Student: The target is a DUF3168 domain-containing protein from Paenibacillus.

Target sequence: MFIDLKTDIRQALLNNAALFSLLEGPHVYPLVSPDASLKTYITFQEITNFDNNFASDKALSSEIHFHFDIWTPYNTGPIATEVDRTMEEQKFFRASAQDGYDSTSQSFRKILRYKTIKLGG

Starting antibody Fv: VH: EVQLVQSGRGLVRPGGSLRLSCAASGFTFSDHSMSWVRQGPGMGLEWVSTIYAIGILIYYVDSVKGRFTISRDNSKDTLFLHMTSLRAEDTAVYYCAKFIPHRDGPFTSDSWGQGTLVTVSS VL: DIVMTQSPSTLSASVGDRVTITCRASQSIYNYLAWYQQKPGKAPKLLMYKASNLHTGVPSRFSGSGSGTEFTLTISSLQTDDFATYYCQKLVILPWTFGPGTKVEIK

Predicted starting complex, target first:
Amino acid sequence: MFIDLKTDIRQALLNNAALFSLLEGPHVYPLVSPDASLKTYITFQEITNFDNNFASDKALSSEIHFHFDIWTPYNTGPIATEVDRTMEEQKFFRASAQDGYDSTSQSFRKILRYKTIKLGG
Amino acid sequence: EVQLVQSGRGLVRPGGSLRLSCAASGFTFSDHSMSWVRQGPGMGLEWVSTIYAIGILIYYVDSVKGRFTISRDNSKDTLFLHMTSLRAEDTAVYYCAKFIPHRDGPFTSDSWGQGTLVTVSS
Amino acid sequence: DIVMTQSPSTLSASVGDRVTITCRASQSIYNYLAWYQQKPGKAPKLLMYKASNLHTGVPSRFSGSGSGTEFTLTISSLQTDDFATYYCQKLVILPWTFGPGTKVEIK
Repeated sequence: MFIDLKTDIRQALLNNAALFSLLEGPHVYPLVSPDASLKTYITFQEITNFDNNFASDKALSSEIHFHFDIWTPYNTGPIATEVDRTMEEQKFFRASAQDGYDSTSQSFRKILRYKTIKLGG
Repeated sequence: EVQLVQSGRGLVRPGGSLRLSCAASGFTFSDHSMSWVRQGPGMGLEWVSTIYAIGILIYYVDSVKGRFTISRDNSKDTLFLHMTSLRAEDTAVYYCAKFIPHRDGPFTSDSWGQGTLVTVSS
Repeated sequence: DIVMTQSPSTLSASVGDRVTITCRASQSIYNYLAWYQQKPGKAPKLLMYKASNLHTGVPSRFSGSGSGTEFTLTISSLQTDDFATYYCQKLVILPWTFGPGTKVEIK
């Protein structure tokens, strides 16, 4: 079974009222923003969906990783807090966090990675 | 053909418990998020709970948090709602519903079960 | 919580009439709105998703419009099969609240 969690995770983020307010709309997109004029938005991707914990050459569980980029010319902290709250409620835990800055777009970048284990099937 | 077949009616006293089931066929159950929606006598529709396809992501309306548990068994293509600490205001027809995703849009309920009447009265 | 309202609560109409039902949200929900039709004793049926997209198999006399806080469902020429209660539902920012419904009755 292949499970595409991208639409589910996007909806989970959009269900967070504080995050929706901080983004000033539904500005959570897979991979790239469709609107070049947006200054504050989130992009995400599913990085890893591979099987682990095998019995007799059959997978018993899979490890699922999500990568988020928070883009804003302002403070990434409040947005990152709400992403973290949403992912924790959904039983993902943060694997890493990294700051960055893109001088071309004059935007701060916060990189968050989360993981969980899904059962096989 | 998509079918959602729900368990039969329940009559329970206040404070009691009841478990509803919804058996799915005609689609790949494990690929779809599922919801419970209820409708009190002469009332409108109220979203109750949603469980996402792999069963990790779960949401409830505030009035049922801590009392109701949504679950799914993807090996049996079945959705469940375990209700405890039932109150008179929980009296309703309970519908299970299949969600479909739309790119860049909300999930919507495209198929519904026939409904299960739950009556909570002393 | 975002409050959903519908108007009118009840609407009397004749076959062939153009019918318009309004749904309002207390805050912007962009186009994250669906419309459902429900007949007595039956489960609801999906009519529209993303405010304006017609669900597969729904007659073309149904159309939806709006975004943000105000949405309309229009039936261009009412048919006997269209006498029902209509609900909107917000599908962003929990809870996923339904509107209170609009009952369309025979005049």

Tutor: All structures and effects on binding here are computed predictions, not measurements.

Student: Numbering each chain sequentially, do HC S30Y, HC F107W and LC I93L together damage the interface?

Tutor: Yes, binding likely suffers, so the starting design stays. Originally, HC Ser30 has no steady contact, and HC Phe107 in CDR-H3 rests against target Thr7 and Asp8. LC Ile93 in CDR-L3 packs against target Ala17 and Phe20 and shares a backbone hydrogen bond with Leu14. The variant cannot be placed reliably, leaving the cause unclear.

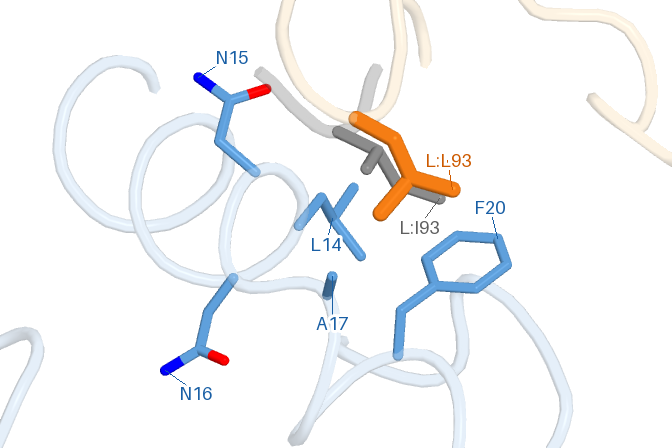
LC I93L near target Leu14, Ala17 and Phe20, with the old side chain gray, the new one orange and target residues blue. Throughout, dashed lines are the polar contacts of just the one model drawn; the text follows the consensus of the predictions, so the two can differ.

Student: If HC L57N were the only difference, would binding remain the same?

Tutor: No, it is predicted to decrease, and we keep the leucine. HC Leu57 in CDR-H2 lies against target Asp8 and Gln90, while asparagine leaves the docking uncertain. I infer that a shorter, polar side chain is a poor substitute for leucine's nonpolar packing.

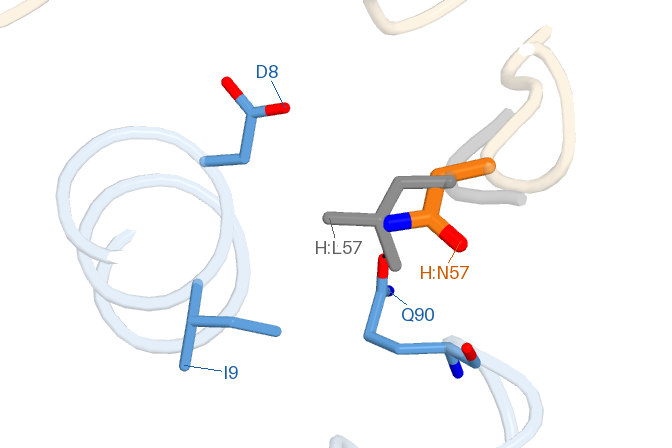
HC L57N beside target Asp8, Ile9 and Gln90.

Student: Would HC A53K be a step backward?

Tutor: No, it is a predicted step forward, giving the best design so far. HC Ala53 in CDR-H2 only grazes target Asp8. Lysine reaches far enough to hydrogen-bond to the backbone of target Asp4 and lay its carbon chain against Leu5, which plausibly explains the gain. Neighboring HC Ile54 also picks up target Lys118.

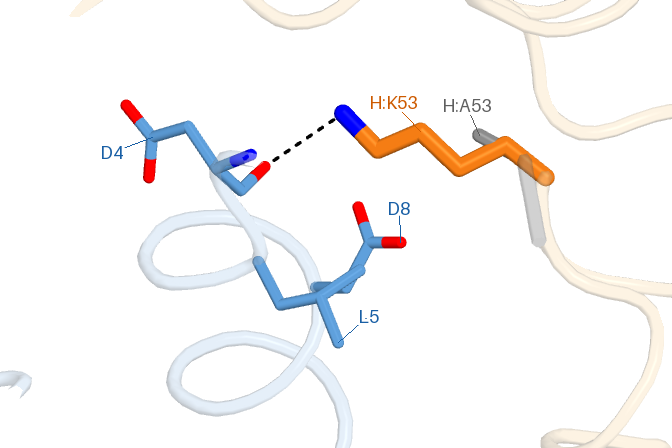
HC A53K with target Asp4, Leu5 and Asp8.

Student: Does LC W96L improve recognition of the target?

Tutor: No, predicted recognition is about the same, so tryptophan stays. LC Trp96 in CDR-L3 covers target Gln11 and Asn15 and hydrogen-bonds to the latter; leucine just brushes Asn15. LC Tyr32 also loses target Leu14, but the HC Phe107 backbone gains a bond to Gln11, perhaps compensating.

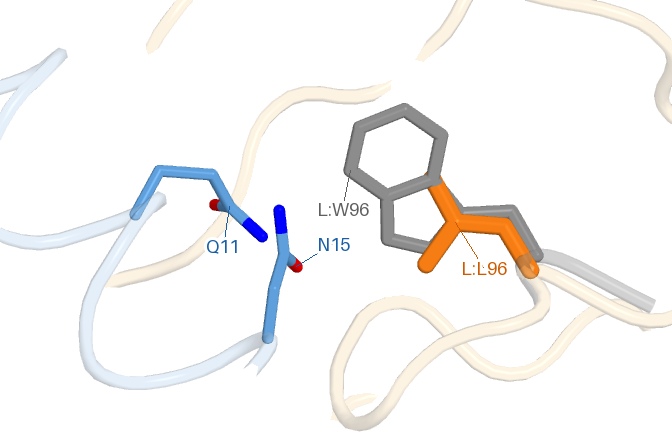
LC W96L facing target Gln11 and Asn15.

Student: Would HC Y52F, LC Y30L and LC W96K hurt how this binder sticks?

Tutor: Yes, they are predicted to hurt badly, and are dropped. Beforehand, HC Tyr52 in CDR-H2 packs against target Asp8 and Gln11, LC Tyr30 in CDR-L1 against Pro26, and LC Trp96 against Gln11 and Asn15. Afterward, no dependable binding arrangement emerges. The set removes a hydroxyl and two aromatic side chains and adds a charge, and I cannot separate those effects.

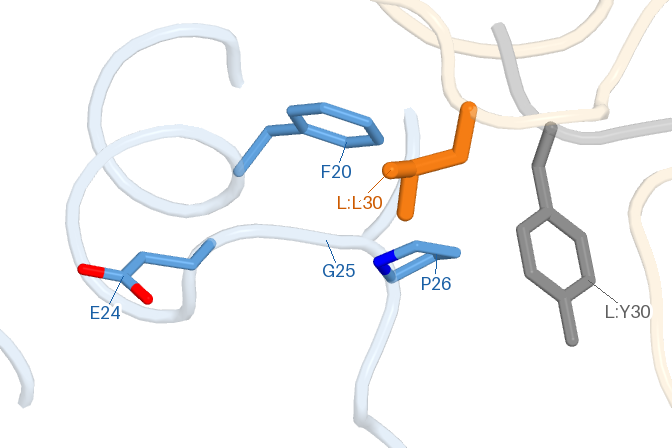
LC Y30L near target Phe20, Glu24, Gly25 and Pro26.

Student: Do HC L57Y, LC I93G and LC L94P damage the interface?

Tutor: Yes, binding likely suffers greatly, so none is kept. HC Leu57 touches target Asp8 and Gln90, while LC Ile93 and Leu94 bond backbone to backbone with target Leu14 and Asn15. The variant's placement is uncertain, but glycine has no side chain to cover target Ala17 and Phe20, and proline lacks a backbone NH. Either, or the bulkier tyrosine, could contribute.

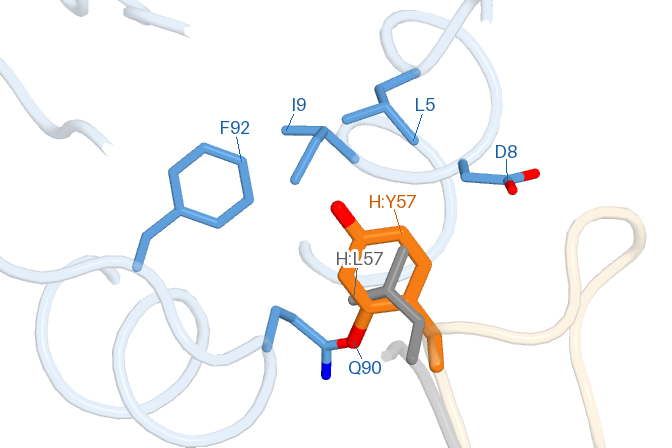
HC L57Y among target Leu5, Asp8, Ile9, Gln90 and Phe92.

Student: With HC I54D, HC D104Y, HC F107K and LC Y30W, would binding remain the same?

Tutor: No, it is expected to fall sharply, and we discard them. In the best design so far, HC Ile54 contacts target Leu5 and Lys118, HC Asp104 skims Arg10, HC Phe107 meets Thr7 and Asp8, and LC Tyr30 meets Pro26. Charging two hydrophobic contact positions may be costly, but the variant's contacts are too uncertain to tell.

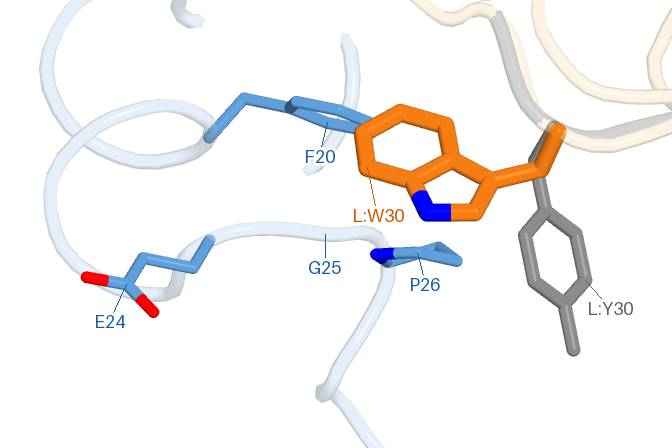
LC Y30W, laid onto the earlier design's pose, near target Phe20, Glu24, Gly25 and Pro26.

Student: Would HC Y52R, HC Y59V, HC F107A and LC Y30N be a step backward?

Tutor: Yes, predicted binding worsens greatly, so this round is set aside. Four aromatic contacts are replaced at once, including HC Tyr59 in CDR-H2, which packs against target Ala12 and Gln90 and hydrogen-bonds to Gln90. No trustworthy complex results. Losing so much packing surface is a plausible cause, though no single ring can be blamed.

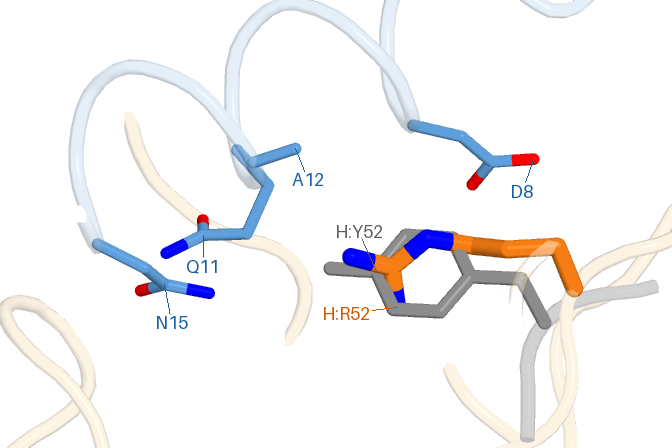
HC Y52R beside target Asp8, Gln11, Ala12 and Asn15.

Student: Do HC I58L, HC Y59K and HC G105D improve recognition?

Tutor: No, predicted recognition worsens, and they are left behind. HC Lys59 trades tyrosine's contacts for a salt bridge with target Glu89. HC positions 58 and 105 lose their faint contacts, with target Gln90 and with Arg10 and Gln11 respectively. Although a few contacts appear elsewhere, LC Leu91, Ile93 and Leu94 lose their backbone bonds to target Gln11, Leu14 and Asn15. The salt bridge apparently cannot offset all that.

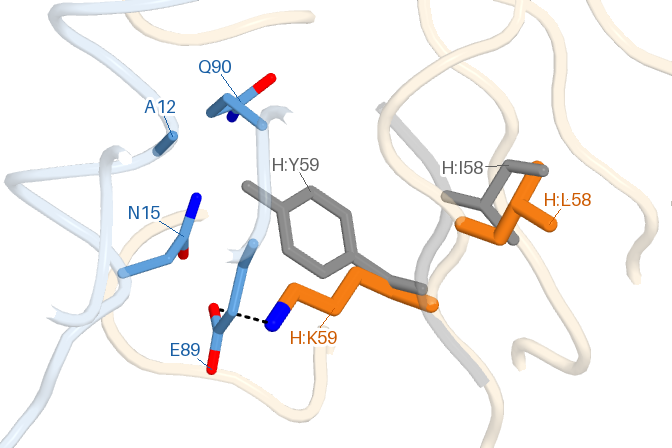
HC Y59K and I58L with target Ala12, Asn15, Glu89 and Gln90.

Student: Would HC I56Q and LC I93T hurt how it sticks?

Tutor: No, there is likely no real effect, and the best design so far stands. HC position 56 in CDR-H2 goes from packing against target Lys91 to brushing Gln90, Lys91 and Thr116, while HC Tyr52 and Tyr59 gain contacts with Asn15. LC Thr93, branched like isoleucine, preserves the backbone bond to target Leu14 and the packing against Ala17 and Phe20.

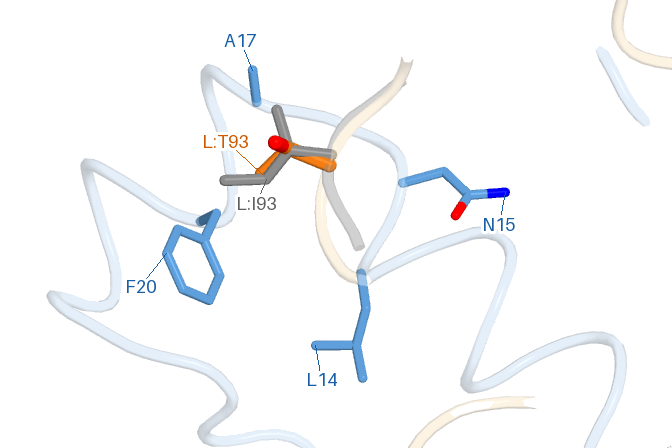
LC I93T beside target Leu14, Asn15, Ala17 and Phe20.

Student: Do HC I56T, LC Y30H, LC I93P and LC W96F damage the interface?

Tutor: No, they likely benefit binding, and all four carry forward. HC Thr56 only skims target Gln90 and Lys91, and LC His30 keeps Pro26. LC Pro93 gives up the bond to target Leu14 but still covers Ala17 and Phe20. LC Phe96 retains only the packing against target Asn15.

Elsewhere, HC Tyr52 gains a hydrogen bond to target Asn15, and HC Ile54 gains packing and a backbone bond with Asp8. These may outweigh further lost contacts with target Gln11, Ala12 and Lys118, but no one replacement earns the credit.

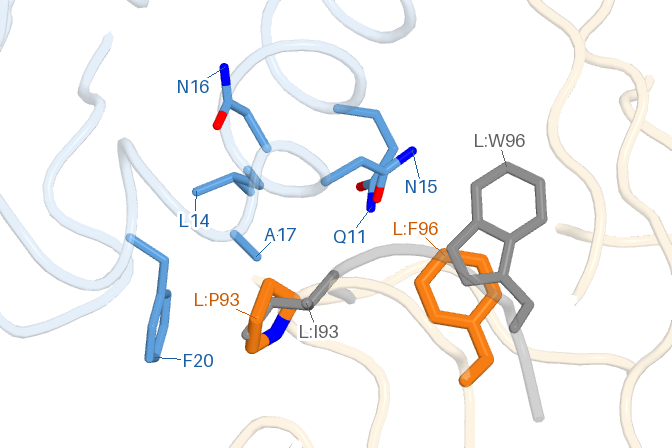
LC I93P and W96F near target Gln11, Leu14, Asn15, Ala17 and Phe20.

Student: If LC H30M were the only difference, would binding remain the same?

Tutor: Yes, it is predicted to stay about level, so histidine remains. Both side chains lie against target Pro26, suggesting that this loop contact does not require an aromatic ring.

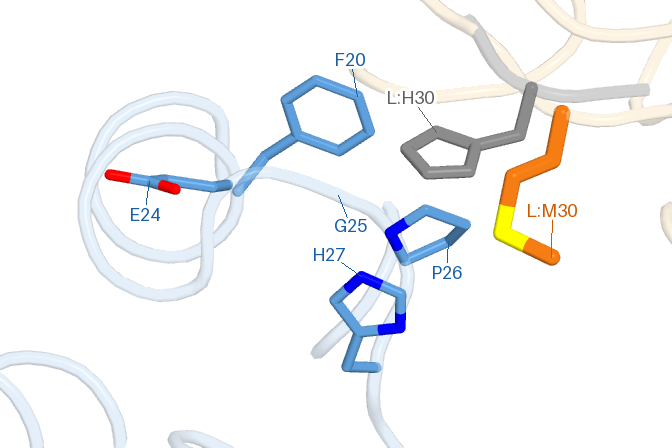
LC H30M near target Phe20, Glu24, Gly25, Pro26 and His27.

Student: Would HC G105Y and LC L94Q be a step backward?

Tutor: Yes, predicted binding worsens, and neither is kept. HC Gly105 in CDR-H3 grazes target Arg10, and tyrosine adds only a faint touch on Gln11. LC Gln94 still packs against and bonds to target Asn15, but no longer backbone to backbone. New hydrogen bonds reach target Thr7 and Arg10, yet HC Ile54 and Leu57 lose their packing with Asp8, and Leu57 also with Gln90. Those losses may dominate.

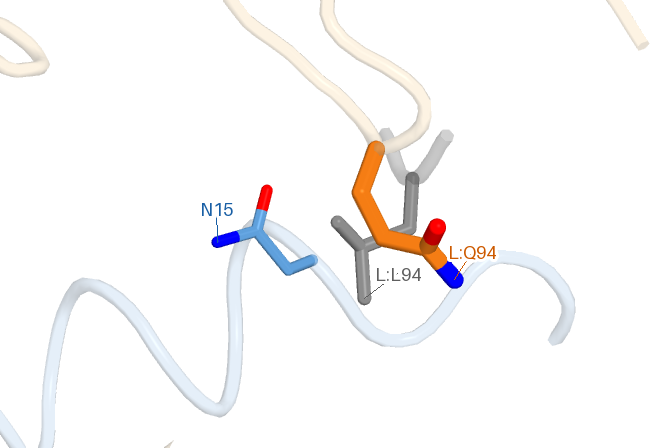
LC L94Q next to target Asn15.

Student: Do HC G55P, HC F99N and HC P101I improve recognition?

Tutor: Yes, predicted recognition improves, making this the best design so far. HC positions 55 and 99 have no steady contact before or after, and 101 shifts from grazing target Thr7 to grazing Gln11. HC Lys53 and Thr56 gain hydrogen bonds to target Thr7 and Gln90 respectively, while HC Phe107 loses packing with Thr7 and Gln11. Altered loop shape might be responsible, since the replacements' own contacts explain little.

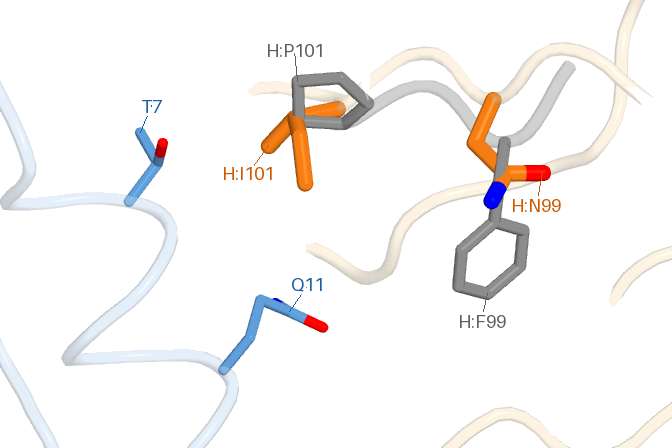
HC P101I and F99N with target Thr7 and Gln11.

Student: Would LC Y32R hurt how it sticks?

Tutor: Yes, it is predicted to hurt, so tyrosine stays. LC Tyr32 in CDR-L1 hydrogen-bonds to target Arg10 and packs against Leu14 and Pro26. Arginine keeps only Pro26 and puts a positive charge near Arg10, and LC Val92 loses target Leu14 too. Repulsion and lost packing probably both matter.

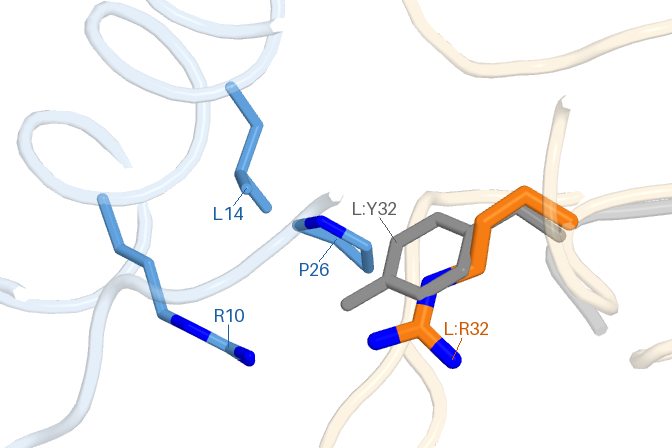
LC Y32R beside target Arg10, Leu14 and Pro26.

Student: Do HC S33A and HC F107I damage the interface?

Tutor: No, they likely benefit binding, and both are kept. HC position 33 in CDR-H1 makes no steady contact either way. HC Ile107 packs against target Gln11, which phenylalanine was by now only brushing, and HC Tyr52 gains a hydrogen bond to Gln11. A snugger fit there may explain the gain, though the alanine could contribute indirectly.

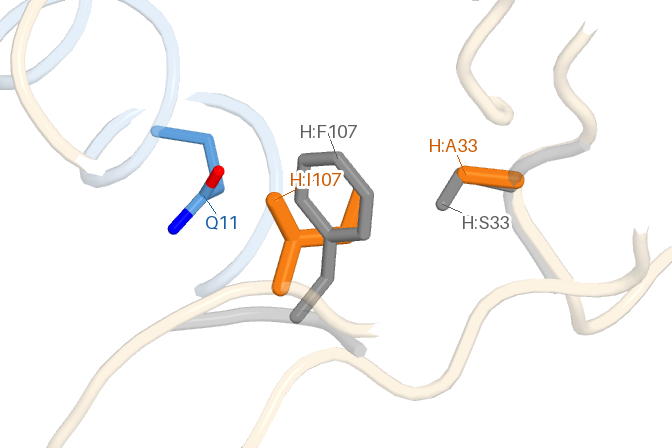
HC F107I and S33A near target Gln11.

Student: Which design is best overall?

Tutor: This last one, with a confidently modelled interface and far better predicted binding than the start. It carries HC S33A, A53K, G55P, I56T, F99N, P101I and F107I, plus LC Y30H, I93P and W96F.

Final sequence: VH: EVQLVQSGRGLVRPGGSLRLSCAASGFTFSDHAMSWVRQGPGMGLEWVSTIYKIPTLIYYVDSVKGRFTISRDNSKDTLFLHMTSLRAEDTAVYYCAKNIIHRDGPITSDSWGQGTLVTVSS VL: DIVMTQSPSTLSASVGDRVTITCRASQSIHNYLAWYQQKPGKAPKLLMYKASNLHTGVPSRFSGSGSGTEFTLTISSLQTDDFATYYCQKLVPLPFTFGPGTKVEIK

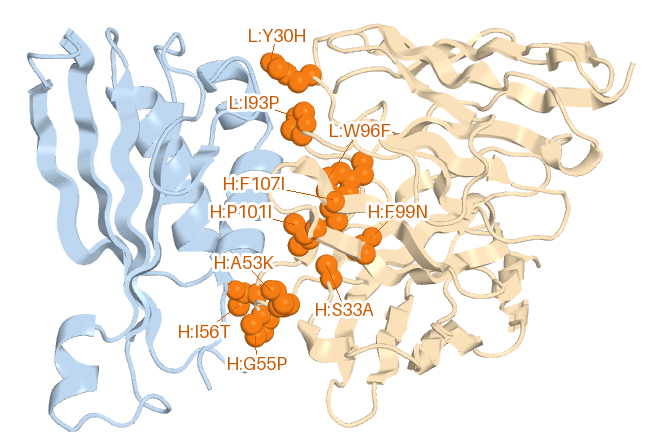
The final complex, with the target pale blue, the binder pale orange and side chains that differ from the start as orange spheres.

Student: What does this target want from a binder?

Tutor: The predictions favor nonpolar packing along its helix from Leu5 to Asn15, supported by hydrogen bonds. On HC, that means a long Lys53 reaching the target's Asp4 backbone, aliphatic Ile54 and Leu57 around Asp8, and Thr56 bonding to Gln90. HC Tyr52 bonds to target Gln11 and Asn15, Tyr59 rests against Asn15, and Ile101 and Ile107 cover Gln11.

On LC, they favor Tyr32 against target Arg10 and Leu14, compact Val92 and Pro93 over Phe20, and Leu94 pairing with the Asn15 backbone. LC positions 30 and 96 allow some variation.

The clearest things to avoid are asparagine at HC 57 and arginine at LC 32, near target Arg10. Stripping several aromatic contacts at once or adding charges at packing positions also looks unfavorable, though that evidence comes only from combined replacements.